Editing a nanobody against an acyl carrier protein

The target was an acyl carrier protein from Nocardia tengchongensis.

Target sequence: MIAESVAAETVTRHLGAVLGIDPAAIDPGAALVALPGAESLRLMESLVRIEDELGVELIAQDEQLLMVRTVGDLVGLVVRTGAPA

Starting nanobody, numbered sequentially along the chain like the target: QVQLVESGGGSVQAGGSLRLSCVASGDTFSLNILGWFRQAPGKEREGVAALNKYNGATYYADSVKGRFTVSLDNAKNTVYLQMNSLKPEDTALYYCAALAFVIRDNVLILGGRYWGQGTQVTVSA

Backbone model:
Amino acid sequence: MIAESVAAETVTRHLGAVLGIDPAAIDPGAALVALPGAESLRLMESLVRIEDELGVELIAQDEQLLMVRTVGDLVGLVVRTGAPA
Amino acid sequence: QVQLVESGGGSVQAGGSLRLSCVASGDTFSLNILGWFRQAPGKEREGVAALNKYNGATYYADSVKGRFTVSLDNAKNTVYLQMNSLKPEDTALYYCAALAFVIRDNVLILGGRYWGQGTQVTVSA
């Protein structure tokens, strides 16, 4: 089980590191694609770093599509993916 | 039902070139992004280059821009990474990746992600 506070800290830290922005300045309500420096490779890399650190698989190999708008949505996905089924 | 097979890795001297290949097979229609990640020992896995196979858009890490080129041969379902002017810091295990990664109206749409086994690239000083 991944606590929301751990998920939020990890998400913002990797987004900040990859995008070159201050993690503390990242608003949970911000759209991921609107963050400064955001583009497909950087967002993909951020997600991969989050997965590697937390031991979760955010982008599953099945064909199920997931929709994520905001940083907070991504934090929620991390929490849900880290919970037992 | 998707397999990715990398080849082309090896050892070169700094300043040299290598071309990596990744053959994708299986049901790849929904996977719009083909790309390359790398991981050096003790470092985080990082994105290198990616290509959107439907619109041709390409993306590069700042550290490889001007030196690396990603391309696609649709007929062979093969994505390539041409690596020129190689540096010791490019030494890593290089993974091919395929996924659905779509940005539309401020929404990120994510789906199926597949990785190859990785091909080693070693660049000597």

All structures and binding outcomes described here were computed, and none was measured.

The first step, L110A/G112K in the nanobody's CDR3 loop, was predicted to impair binding severely. L110 had rested against target L47 and I59 and shared a backbone hydrogen bond with target L66, while G112 had only grazed target residues 59 to 62. The variant could not be placed confidently. Shortening the leucine may have emptied a hydrophobic site, although the lysine could also have contributed.

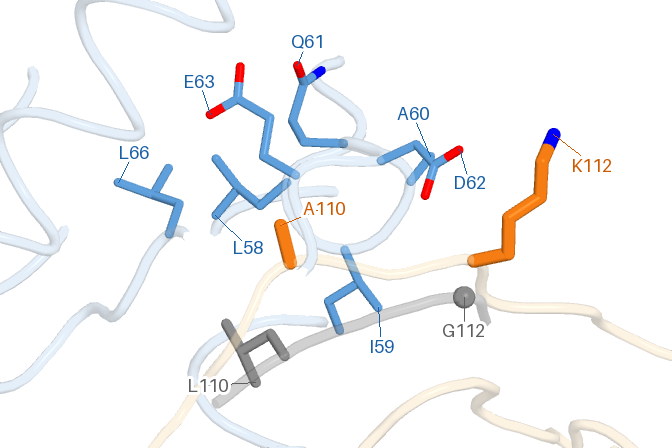
L110A/G112K near target I59, D62 and L66, with old side chains in gray, new ones in orange and target residues in blue. Each close-up shows one of several predicted models, with close polar atoms joined by dashes; some don't hold up in repeat predictions, and the text doesn't count them.

G112K on its own was predicted to improve binding greatly, which pointed to L110A as the earlier liability. The lysine only brushed target E57, I59 and D62. Nanobody V107 gained contact with target R69, and nanobody Y114 lost its hold on target Q61. A positive charge plausibly suited this acidic patch, but the contacts hardly explained so large a gain. This variant became the parent sequence, the basis for further edits and comparisons.

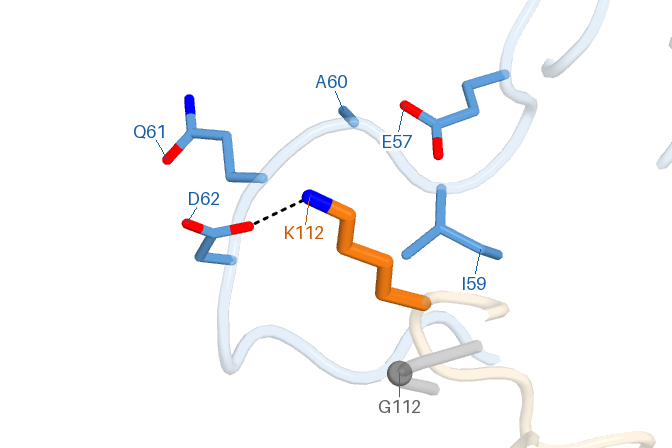
G112K beside target E57, I59 and D62.

The next step, L108F/G111V in CDR3, was expected to hurt badly. The backbone of L108 had been hydrogen-bonded to target V68, and G111 had lain lightly against target I59 and L65. No reliable arrangement emerged for the variant. Either larger side chain might have crowded the loop where it ran along the target's strand.

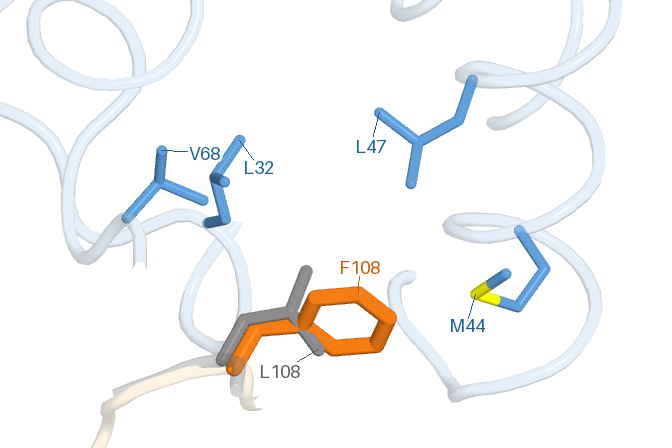
L108F with target L32, M44, L47 and V68.

For D105G/L108P, the prediction was a severe impairment of binding, with no dependable model of the complex. Nanobody D105 had made no lasting contact. Proline lacks an amide hydrogen and restricts the backbone, so it may have disturbed the pairing with target V68, while glycine may have loosened the loop.

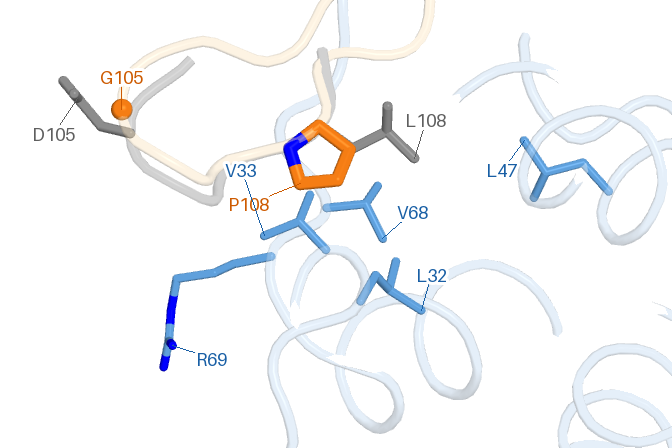
D105G/L108P near target V33, V68 and R69.

D105G/K112Y was expected to hurt greatly, and again the nanobody's placement was uncertain. Tyrosine removed the positive charge near target E57 and D62 and put a bulky ring there. Because D105G appeared in both this step and the preceding one, the aspartate might also have mattered to the loop's shape.

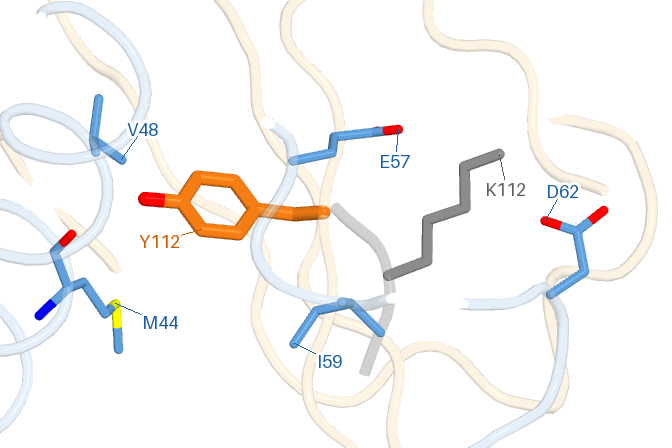
K112Y, laid onto the earlier design's pose, with target E57, I59 and D62.

Y59N/K112T was predicted to leave binding about the same. In CDR2, tyrosine had touched target S40 and L41, whereas asparagine reached only L41. In CDR3, threonine settled against target Q61. A positive charge at 112 therefore seemed dispensable, at least in this combination, and the parent sequence was kept.

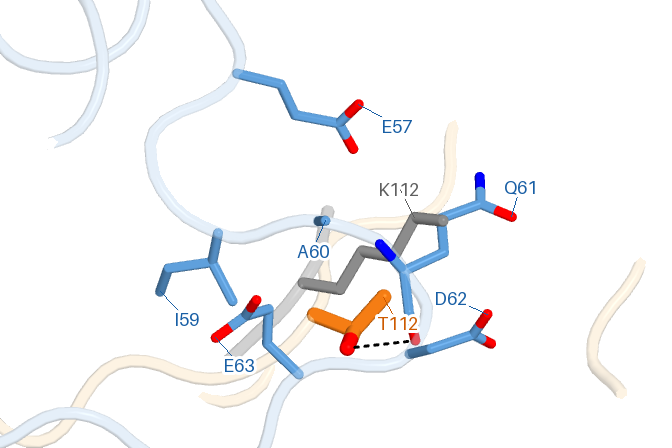
K112T among target E57, I59, Q61 and D62.

With L108W/K112F, binding was predicted to be heavily impaired. Large rings replaced both the leucine paired with target V68 and the lysine by the acidic patch, and no trustworthy complex resulted. Crowding was a plausible cause, but it could not be assigned to either position.

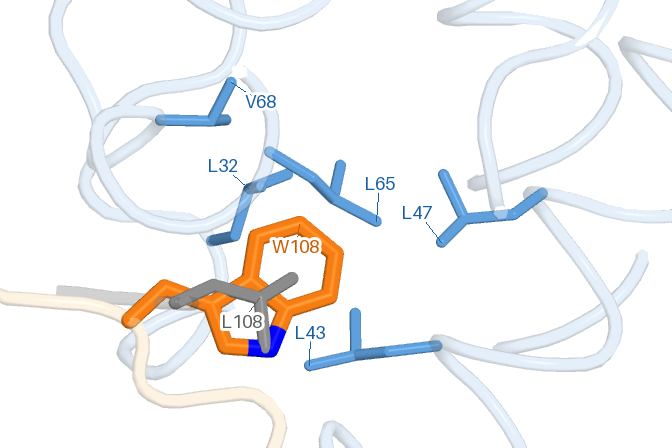
L108W with target L32, L43, L47 and V68.

Y59F was expected to make little difference. Phenylalanine lay on target S40 and L41 just as tyrosine had, suggesting that the hydroxyl contributed little. Nanobody V107 lost contact with target R69, and the edit was not retained.

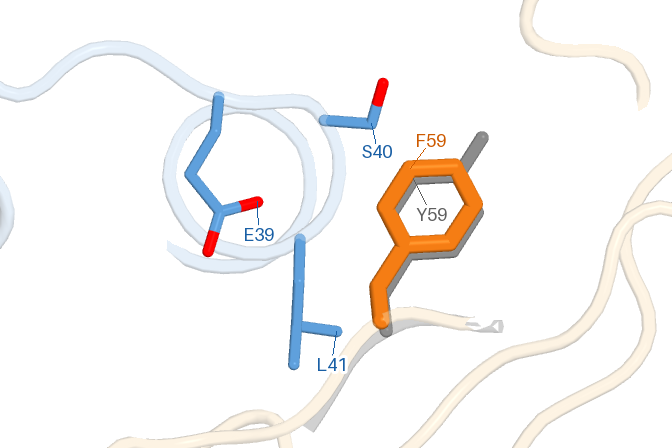
Y59F beside target E39, S40 and L41.

The CDR3 pair L99W/V107Q was predicted to improve binding. Tryptophan kept the leucine's contact with target M44, perhaps covering the methionine more fully. Glutamine gave up target M67 but stayed against target R69, a reasonable neighbor for a polar side chain. Nanobody N106 meanwhile drew away from target V33. Neither edit could be credited separately, and both entered the parent sequence.

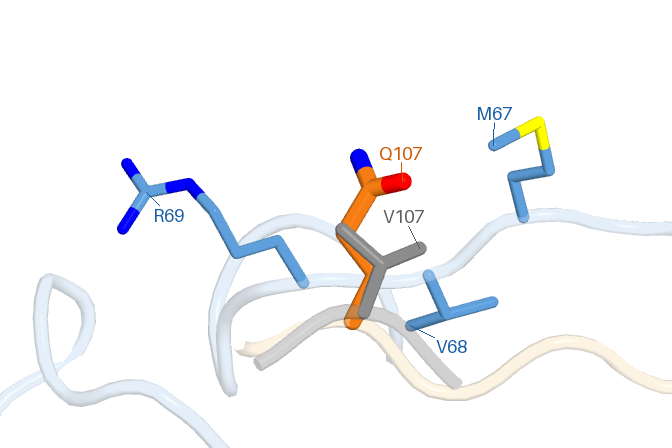
V107Q with target M67, V68 and R69.

G111M was expected to hurt. In the parent sequence, the glycine now formed a backbone hydrogen bond with target A60. Methionine preserved it and added contact with target L65, so the contacts did not account for the loss. The loop may have needed the conformational freedom of glycine.

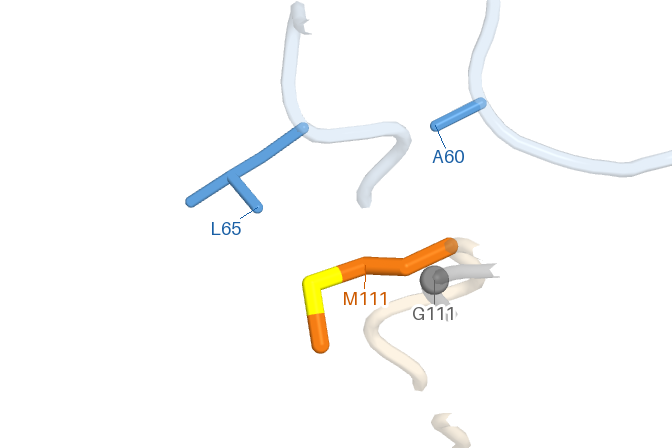
G111M beside target A60 and L65.

In the following step, N106D/K112P was predicted to impair binding. Aspartate turned a glancing contact into a salt bridge with target R69, and nanobody L108 gained contact with target L32 and V33. Proline, however, gave up the salt bridge that K112 made with target E63 in this parent sequence, and only skimmed target I59 and A60. That loss, or a stiffer backbone, may have outweighed the gains.

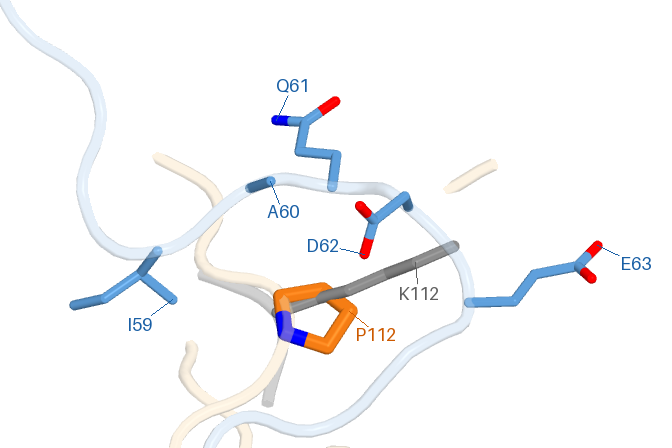
K112P near target I59, A60 and E63.

A50Y/N106D was expected to hurt severely. The aspartate again bridged to target R69. In CDR2, alanine had scarcely reached target L41, while tyrosine pressed onto target M44 and V48. In the nanobody framework, F37 lost contact with target M44 and E45, and E44 stopped resting against target R49. The new ring may have displaced the framework from the helix, although N106D was never tested alone and could have shared the blame.

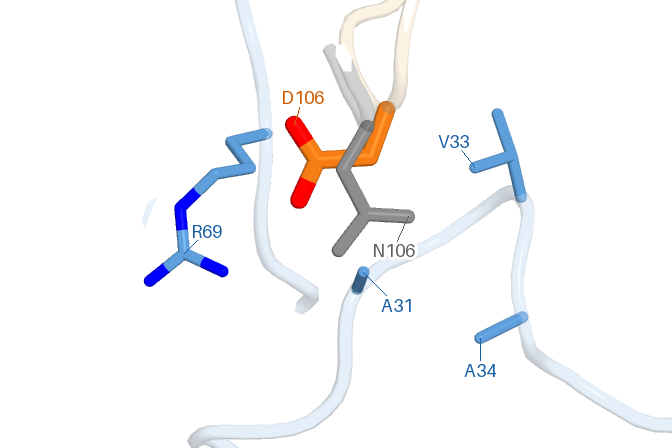
N106D with target A31, V33, A34 and R69.

Binding was predicted to be impaired by I109Y/L110D in CDR3. Tyrosine extended the isoleucine's contact with target L65 to include M67. Aspartate kept the backbone hydrogen bond to target L66 but lost the leucine's packing against target L47 and I59. A charge at this hydrophobic site probably cost more than the added contacts elsewhere repaid.

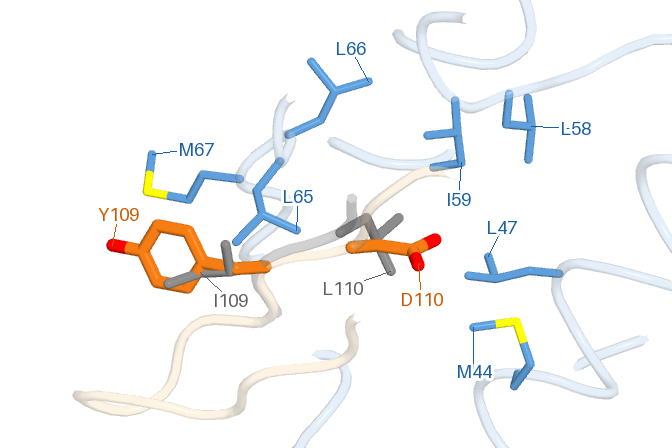
I109Y/L110D with target L47, I59, L65, L66 and M67.

I33L/F101M was expected to help. In CDR1, leucine reached target S40, where isoleucine had no stable contact in the parent sequence. In CDR3, methionine retained the phenylalanine's contacts with target S40, L43 and M44. Nanobody A50 also closed onto target L41, and nanobody L108 onto target V33 and L43. The flexible methionine may have allowed a snugger fit, but the edits were not separated. Both joined the parent sequence.

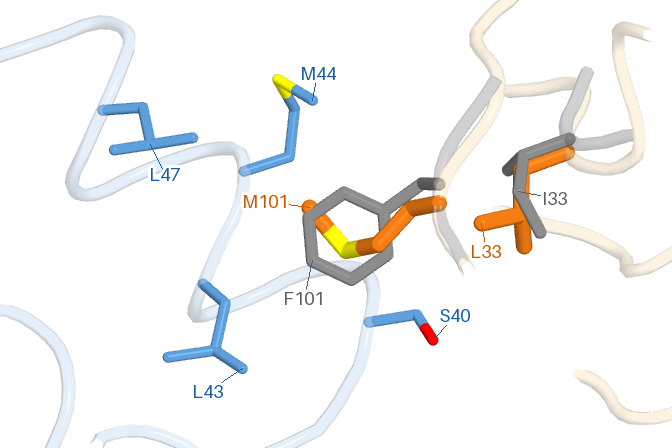
I33L/F101M with target S40, L43 and M44.

L33S/L108P was predicted to impair binding greatly. Serine exchanged packing on target S40 for a hydrogen bond, and nanobody W99 also bonded to S40 as nanobody Y59 left it. Proline touched target V33, V68 and R69 but lost both the contact with target L43 and the backbone hydrogen bond to V68. The broken strand pairing was a likely cause, consistent with proline's missing amide hydrogen, though the serine may have contributed.

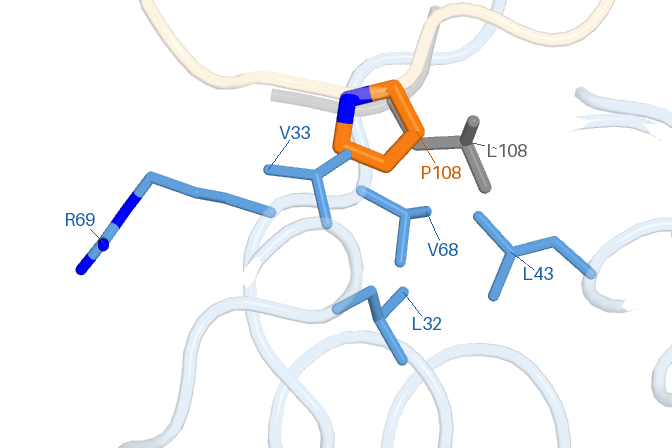
L108P with target V33, L43, V68 and R69.

The step L110Y/R113K, in CDR3, was expected to hurt. Tyrosine kept the leucine's contacts and added packing on target L66. Lysine preserved the salt bridge to target E51 and the contact with target M44, but traded target I59 for V48. Nanobody L108 slipped off target L43, hinting that the loop had shifted, although the contacts offered no clear explanation.

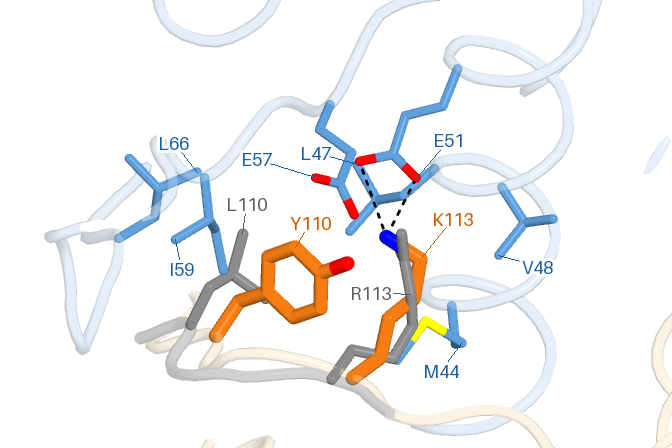
L110Y/R113K with target L47, V48, E51, I59 and L66.

The best design overall carried I33L/L99W/F101M/V107Q/G112K. It had a confidently modelled interface and was predicted to bind far better than the starting nanobody.

Final sequence: QVQLVESGGGSVQAGGSLRLSCVASGDTFSLNLLGWFRQAPGKEREGVAALNKYNGATYYADSVKGRFTVSLDNAKNTVYLQMNSLKPEDTALYYCAAWAMVIRDNQLILGKRYWGQGTQVTVSA

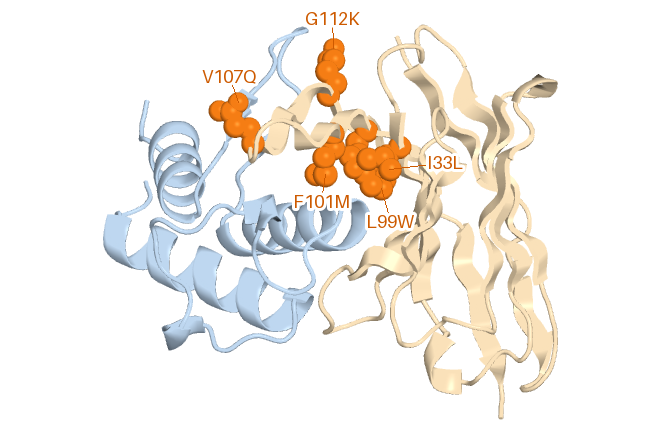
The whole final complex, with the target in pale blue, the nanobody in pale orange and side chains that differ from the start as orange spheres.

The predictions favored a CDR3 that paired its backbone with target L66 and V68 through nanobody positions 110 and 108. Leucine suited both, with L110 against target L47 and I59 and L108 against target V33 and L43. Every replacement at either position fared worse, although always alongside another edit. Glycine was preferred at 111. At 112, lysine beside the target's acidic loop was much better than glycine, and threonine appeared tolerable.

On the target's helical face, from S40 to V48, the predictions favored hydrophobic side chains at nanobody L33, F37, W99, M101 and W115, with either tyrosine or phenylalanine at 59 and a small residue at 50. Salt bridges bordered this surface, joining nanobody R45, D62 and R113 to target D52, R42 and E51, respectively, and nanobody Q107 lay against target R69. The changes to avoid, on these predictions, were proline or rings at 108 and 112, a small, charged or aromatic residue at 110, and added bulk at 50 or 111. Extra contacts did not reliably improve predicted binding, particularly when existing packing or backbone pairing was given up for them.